A tryptophan in a loop, a large ring for a binder to lean on, is the most distinctive residue of this site on a NUDIX hydrolase from Listeria. The starting design was a helical minibinder of 76 residues. Nothing was tested at the bench: all structures and effects on binding were predictions.

Target sequence: MREFSSDGEPISRNAPYGAVIVIFKKITGEILLLKRKKCTNNKWLWGPPYGSRKPFEDIDQCAIRELYEEVSVSPELVKVTEKEQWHLYVGFMEDNQLVNLSEEHDEFLWVSERALKEYIGNDIILFQLKLAIEYLGRKSNDNFG

Starting design: SIRAAIRRTARAIKSTDKDYHLVLAELEVEEKKGGGNIEELEREVRRLERKIEKLMKYMRGLKKKLEAEEAAAAAQ

Folding the sequences together gives this model.
Amino acid sequence: MREFSSDGEPISRNAPYGAVIVIFKKITGEILLLKRKKCTNNKWLWGPPYGSRKPFEDIDQCAIRELYEEVSVSPELVKVTEKEQWHLYVGFMEDNQLVNLSEEHDEFLWVSERALKEYIGNDIILFQLKLAIEYLGRKSNDNFG
Amino acid sequence: SIRAAIRRTARAIKSTDKDYHLVLAELEVEEKKGGGNIEELEREVRRLERKIEKLMKYMRGLKKKLEAEEAAAAAQ
């Protein structure tokens, strides 16, 4: 845990450290991936929207704020999983809704589940995406029960 | 501008923090399975910690510079 001054602290020293937000297109089920402009390892270049919690910020509000900051959208979010380090959220967008990226990212793609491994090179990120996909699959089965 | 540099630095801190927590998570998995990458991951953790520390120091300097610039402007 890092020591930071209270003035202008952009990140929390305490868990959960951030929110992972997986956005699906309503009709196709494609998944929003963002390409970071800068990261240490090329394996982390592509991933779902993710943002660090500010000190004392409610993690649900962190998810809403970070998604808006990264892609300028505010769909309703459902919390799917609470891990110690991060909480996972799912949201849906109309298939024709526009995405406006922040300066943190170079581009975005809507990617099918089958194509995820072409872009995602980190097992932690794949695990996060798998949790979201499993939630969606359970919800679909409930609708045809 | 100083405000633009502050915004860029804040984004760099948050981006590096993402990397840091991913490497920490990878290290935890590698330690549990006794993998061969532990030493490499530990070096990466230390490197990212130093990078965050340098960025935070730089940010504090930018904020002091902004305060001085605004104080000088208000005195005019």

The binder's first helix lay across the site, with a second helix alongside. Each trial made two mutations in the working design, the best so far, and was compared with it. Mutated residues always belong to the binder, and the residues they touch to the target.

The first trial combined Lys18→Arg and Met56→Glu. Lys18 had lain against the target's Arg36 and Tyr50 and formed a salt bridge with Glu70, while Met56 grazed Glu9. The variant scored level with the working design and was not kept. Arg18 lost the salt bridge and moved a hydrogen bond from the backbone of Tyr50 to that of Pro48, but still held a positive charge beside Arg36. Glu56 only brushed the target.

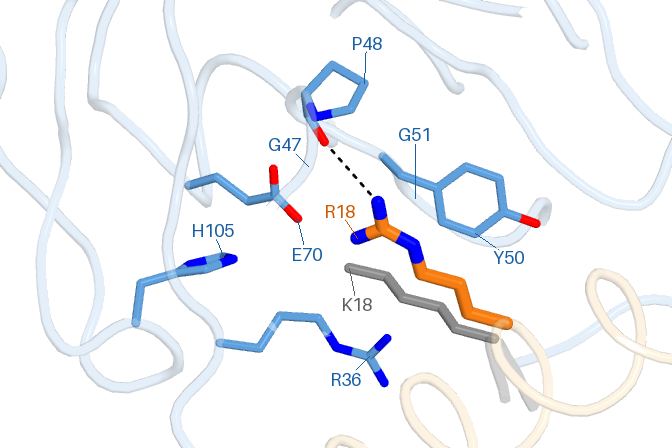
Lys18→Arg near the target's Arg36, Tyr50 and Glu70, with the old side chain gray, the new one orange and target residues blue. Only one of the repeated predictions is pictured each time, with dashes for its possible hydrogen bonds; the text follows the consensus of the predictions, so the two can differ.

Next came Ser15→Asp with Asp19→His. Ser15 had hydrogen-bonded to the target's Arg36 and the Lys38 backbone. Asp19 had paired with Arg36, hydrogen-bonded to Thr40 and rested against Cys39 and Trp44. The calculation strongly disfavored the variant, and gave it no reliable placement. An acid at 15 apparently could not make up for disturbing this polar network.

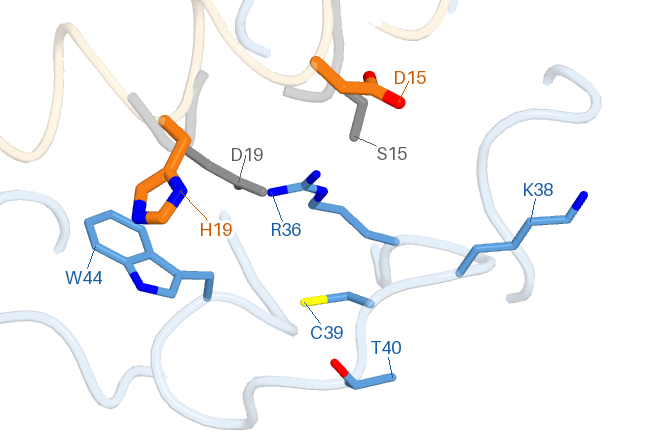
Ser15→Asp and Asp19→His by the target's Arg36, Lys38 and Thr40.

Trial 3 introduced Tyr20→Asp and Val23→Glu. Tyr20 had no lasting contact, whereas Val23 sat against the target's Trp44. This was a far poorer predicted binder, with an uncertain pose. A carboxylate is probably a poor substitute for valine against an indole ring.

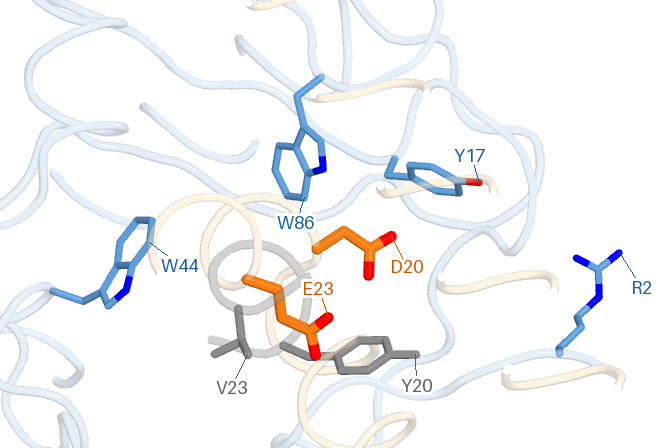
Tyr20→Asp and Val23→Glu with the target's Tyr17 and Trp44.

In trial 4, His21→Tyr accompanied Leu22→Glu. His21 had touched the target's Tyr17, and Leu22 had nestled among Trp44, Ile124 and Ile125. The pair scored below the working design and did not dock convincingly. Burying a charge in that oily patch was a likely cost.

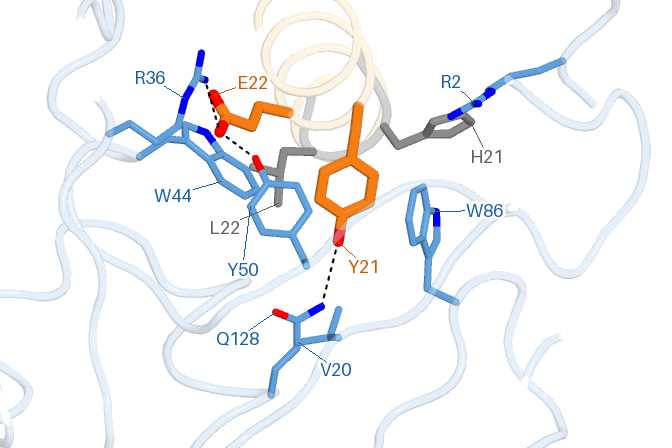
His21→Tyr and Leu22→Glu near the target's Trp44, Tyr50 and Trp86.

Asp19→Leu and Glu26→Leu then replaced the acid paired with the target's Arg36 and another that hydrogen-bonded to Asn122. The result scored far below the working design, and its position was unresolved. Leucine's side chain can make neither interaction, so both polar partners may have gone unsatisfied.

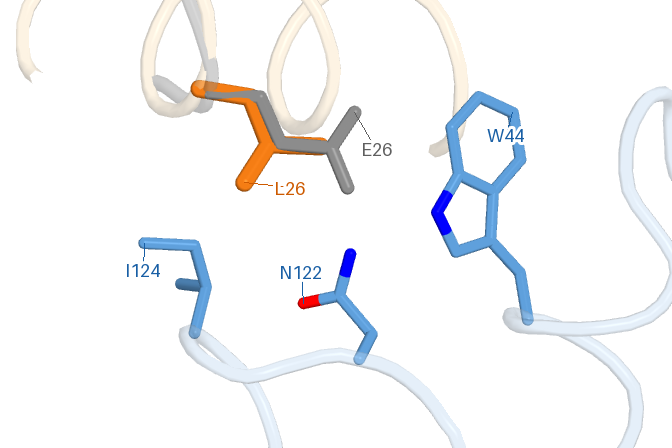
Glu26→Leu, overlaid on the earlier design's pose, near the target's Asn122 and Ile124.

Trial 6 tested Glu28→Lys and Arg60→Lys. Glu28 had only skimmed the target's Gln85, and Arg60 had no regular partner. The variant was a poorer predicted binder, without a dependable pose. Such sparse contacts did not explain the loss.

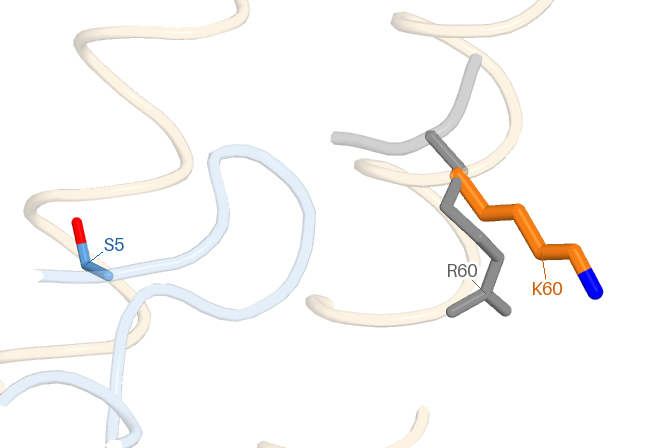
Arg60→Lys with the target's Ser5.

Trial 7 paired Ala25→Leu with Glu26→Phe, where the alanine had touched the target's Ile124 and the glutamate had bonded to Asn122. It was heavily disfavored by the calculation, and no clear binding mode emerged. Extra bulk may have crowded Ile124, and phenylalanine could not supply the hydrogen bond.

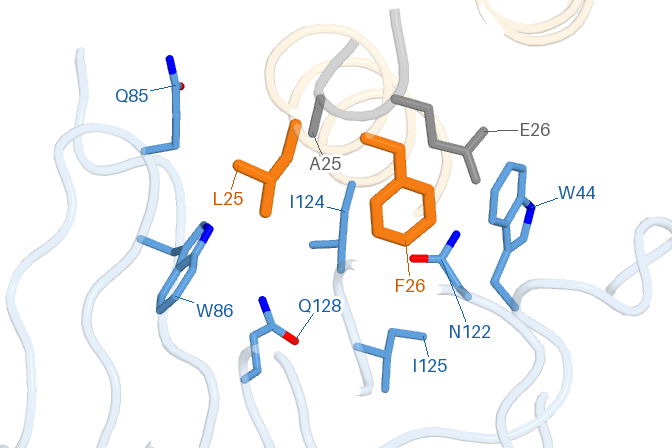
Ala25→Leu and Glu26→Phe near the target's Asn122, Ile124 and Ile125.

Ser15→Gly and Asp19→Tyr, in trial 8, changed two residues that held the target's Arg36. A much poorer predicted binder resulted, with no settled pose. The salt bridge could no longer form, and glycine may also have loosened the helix.

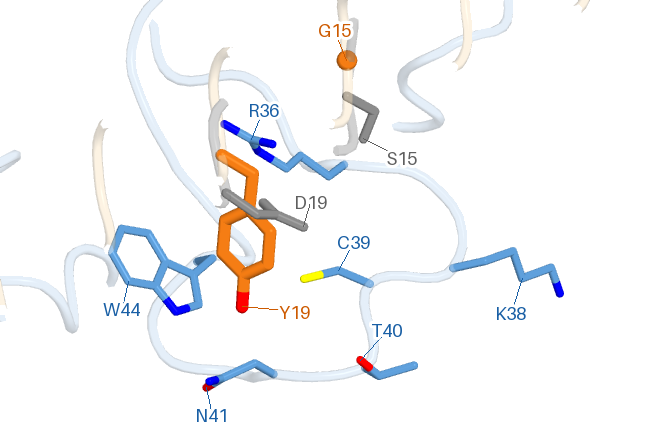
Ser15→Gly and Asp19→Tyr beside the target's Arg36, Thr40 and Trp44.

Trial 9 made Asp19→Ser and His21→Glu, at the contacts with the target's Arg36 and Tyr17 respectively. It scored far below the working design and could not be placed with confidence. With a small polar residue faring no better than larger ones at 19, the missing negative charge looked like the common problem, although a second mutation was always present.

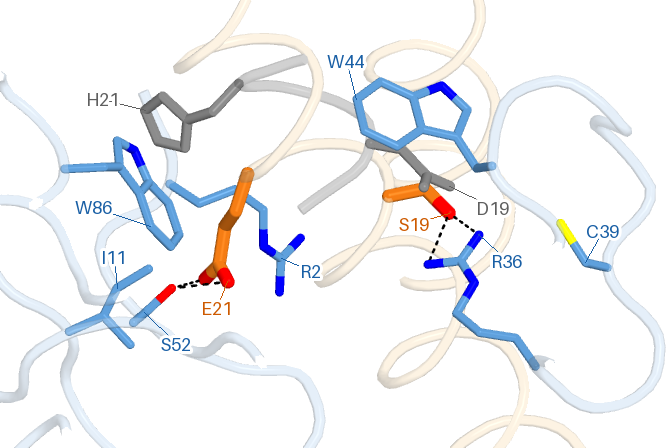
Asp19→Ser and His21→Glu near the target's Arg36, Trp44 and Trp86.

Leu22→Pro and Ala25→Ile followed. Both original residues had leaned on the target's Ile124, with Leu22 also reaching Trp44 and Ile125. The calculation disfavored this pair by a wide margin, leaving the pose in doubt. Proline breaks a helix's backbone hydrogen bonding, and isoleucine may have been too bulky for the alanine's place.

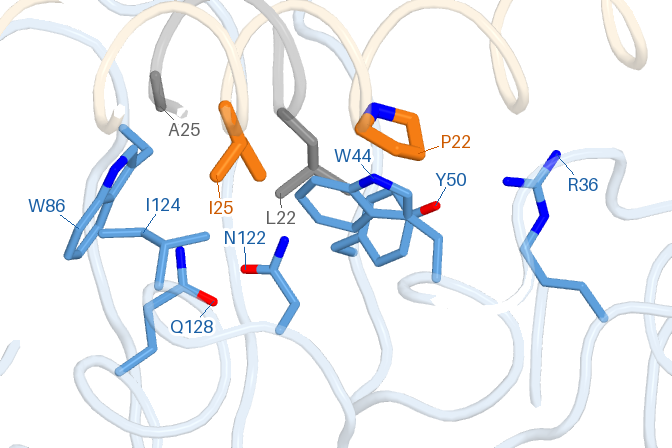
Leu22→Pro and Ala25→Ile by the target's Trp44 and Ile124.

Trial 11 brought Lys18→Tyr and Arg60→Tyr. Lys18 had bridged to the target's Glu70 while lying against Arg36 and Tyr50; Arg60 had no consistent contact. The variant scored above the working design and replaced it. Tyr18 still lay against Arg36 and Tyr50, the binder's Lys14 gained a salt bridge to the target's Glu104, and Tyr60 found no steady partner. A neutral ring plausibly kept the packing while removing repulsion from Arg36, though the two mutations were not separated.

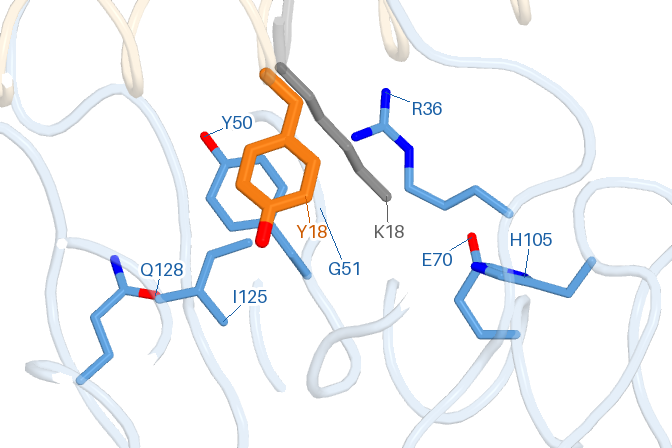
Lys18→Tyr among the target's Arg36, Tyr50 and Glu70.

On this new background, trial 12 tried Asp17→His and Met59→Tyr. Asp17 had touched the target's Ile11 and hydrogen-bonded to Ser52, and Met59 had rested on Pro10. The combination was a poorer predicted binder. Yet the old contacts survived: His17 also reached the target's Tyr17, Tyr59 bonded to the Gly8 backbone, and the binder's Tyr60 engaged Glu9. These additions offered no explanation for the decline.

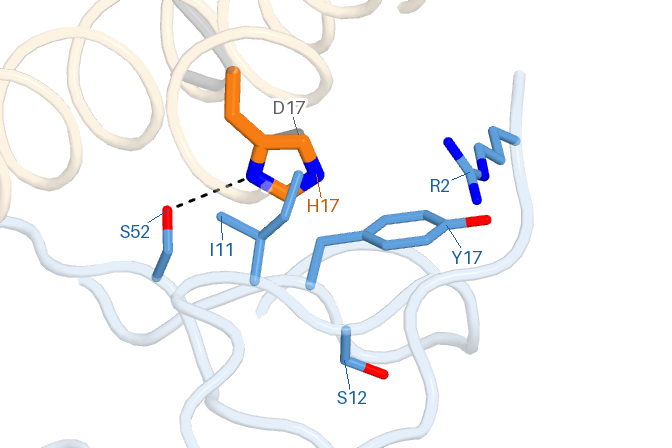
Asp17→His near the target's Ile11, Tyr17 and Ser52.

Trial 13 coupled Asp17→His, at the contact with the target's Ile11 and Ser52, to the reversion Tyr60→Arg, at a position with no steady partner. It scored far below the working design, with no trustworthy pose. Tyr60 may have mattered more than its contacts suggested, but its effect was not isolated.

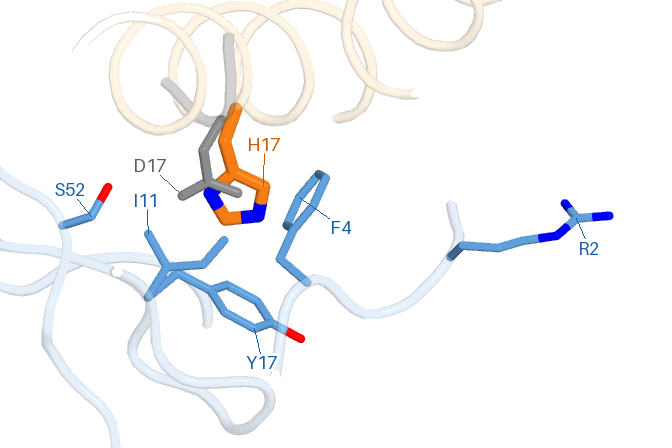
Asp17→His with the target's Arg2, Ile11 and Ser52.

In trial 14, Asp17→His came with Ile52→Leu. Both old residues had met the target's Ile11, the isoleucine only faintly. The calculation sharply disfavored the variant and left its placement unclear. The contacts gave no evident reason.

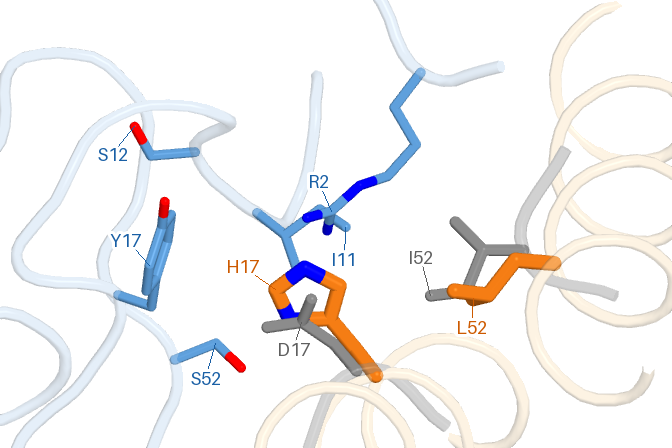
Asp17→His and Ile52→Leu, overlaid on the earlier design's pose, near the target's Ile11 and Ser52.

Trial 15 made two conservative mutations, Asp19→Glu and Glu26→Gln. Asp19 had held the target's Arg36 and Thr40, while Glu26 bonded to Asn122 and lay against Ile124. The variant scored below the working design. The binder shifted, leaving Glu19 touching only Trp44 and Gln26 just grazing Ile124. The binder's Tyr18 left Arg36 for Trp44, Trp86 and Gln128, and its Val23 lost Trp44. Charge alone seemed insufficient at 19, where aspartate's shorter reach probably mattered too.

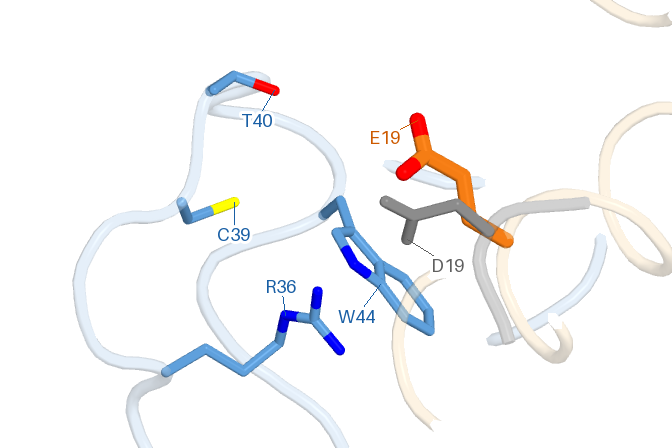
Asp19→Glu beside the target's Arg36, Thr40 and Trp44.

Tyr18→Met and Ala25→Arg made up trial 16. Tyr18 had rested against the target's Arg36 and Tyr50, and Ala25 against Ile124. This design was disfavored by the calculation. Met18 kept only Tyr50, and although Arg25 still touched Ile124, the binder's Glu26 lost that contact and its Asp19 loosened from Thr40. A flexible chain may have filled the space at 18 less well than a ring, or the long arginine may have disturbed the fit.

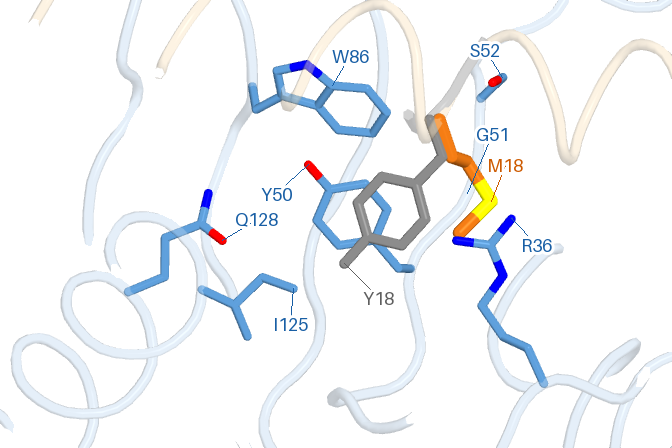
Tyr18→Met near the target's Arg36, Tyr50 and Trp86.

Trial 17 combined Ser15→His with Met59→Tyr. Ser15 had hydrogen-bonded to the target's Arg36 and Lys38, and Met59 had touched Pro10. The variant was a better predicted binder and became the working design. In a shifted pose, His15 lay against Arg36 and Tyr50, hydrogen-bonding to the latter, while Tyr59 kept Pro10 and bonded to the Gly8 backbone. The binder's Tyr18 traded Arg36 for Val20 and Trp86, its Arg11 paired with Glu104, and its Asp19 gave up hydrogen bonds to Thr40. Broader ring packing may have outweighed the lost bonds. Since Tyr59 had also appeared in a poorer variant, it was no gain to rely on by itself.

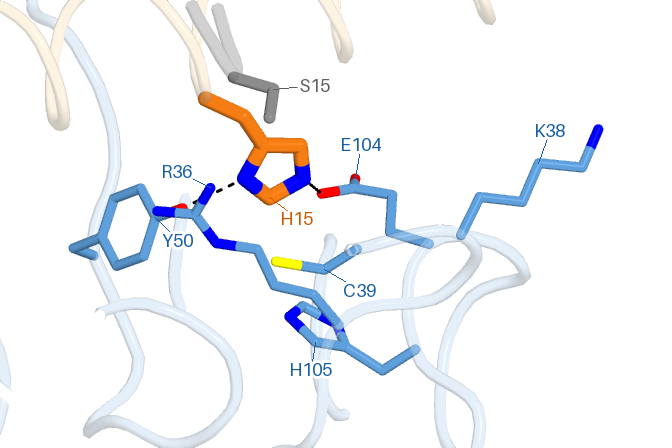
Ser15→His by the target's Arg36, Lys38 and Tyr50.

Trial 18 joined Asp17→His to Glu44→Met. Asp17 had contacted the target's Ile11 and Ser52, and the binder's Glu44 had merely brushed the target's Trp44. The calculation favored the pair, and both were kept. His17 retained the old contacts and added the target's Tyr17 and Trp86, while Met44 settled against Trp44; the binder's Glu26 lost a salt bridge to Lys43. Methionine plausibly suited the indole better than an acid did. His17 had featured in three poorer variants, so its value may have depended on the shifted pose, or Met44 may have carried the gain.

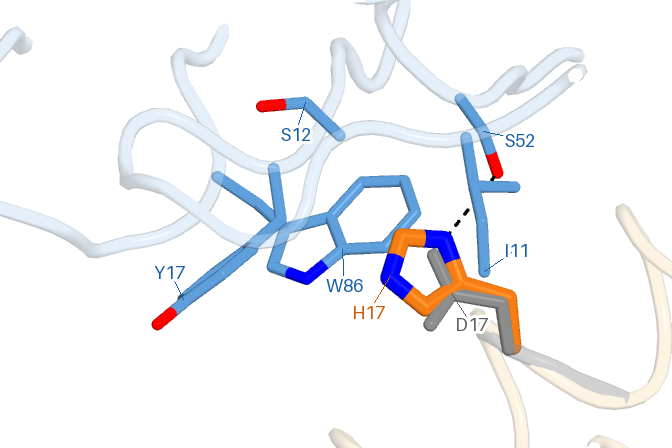
Asp17→His among the target's Ile11, Tyr17, Ser52 and Trp86.

That design was the best overall, a far better predicted binder than the start, with a confidently modelled interface. It carried Ser15→His, Asp17→His, Lys18→Tyr, Glu44→Met, Met59→Tyr and Arg60→Tyr.

Final design: SIRAAIRRTARAIKHTHYDYHLVLAELEVEEKKGGGNIEELERMVRRLERKIEKLMKYYYGLKKKLEAEEAAAAAQ

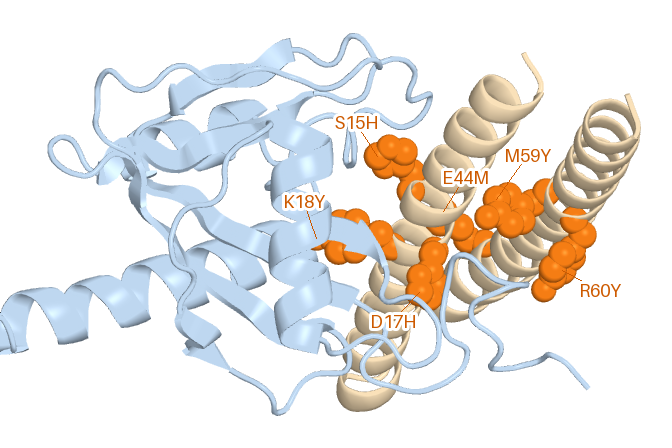
The final complex, with the target pale blue, the binder pale orange and side chains that differ from the start as orange spheres.

For this target, the predictions favored a first helix presenting rings to the aromatic surface: His15 against the target's Tyr50, His17 against Tyr17 and Trp86, and Tyr18 among Val20, Tyr50, Trp86 and Ile125. Nonpolar side chains suited the neighboring patch, with the binder's Val23 and Met44 on Trp44, and its Leu22 and small Ala25 on Ile124. From the second helix, Tyr59 and Tyr60 met the target's Pro10 and Glu9.

The favored polar anchors were the binder's Asp19, paired with Arg36, and Glu26, bonded to Asn122, while its Arg11 and Lys14 answered the target's Glu104, Glu66 and Glu70. Because mutations came in pairs, each single preference remained an inference. The calculation disfavored every variant that replaced Asp19 or Glu26, enlarged Ala25, put an acid at 22 or 23, or placed proline in the binding helix.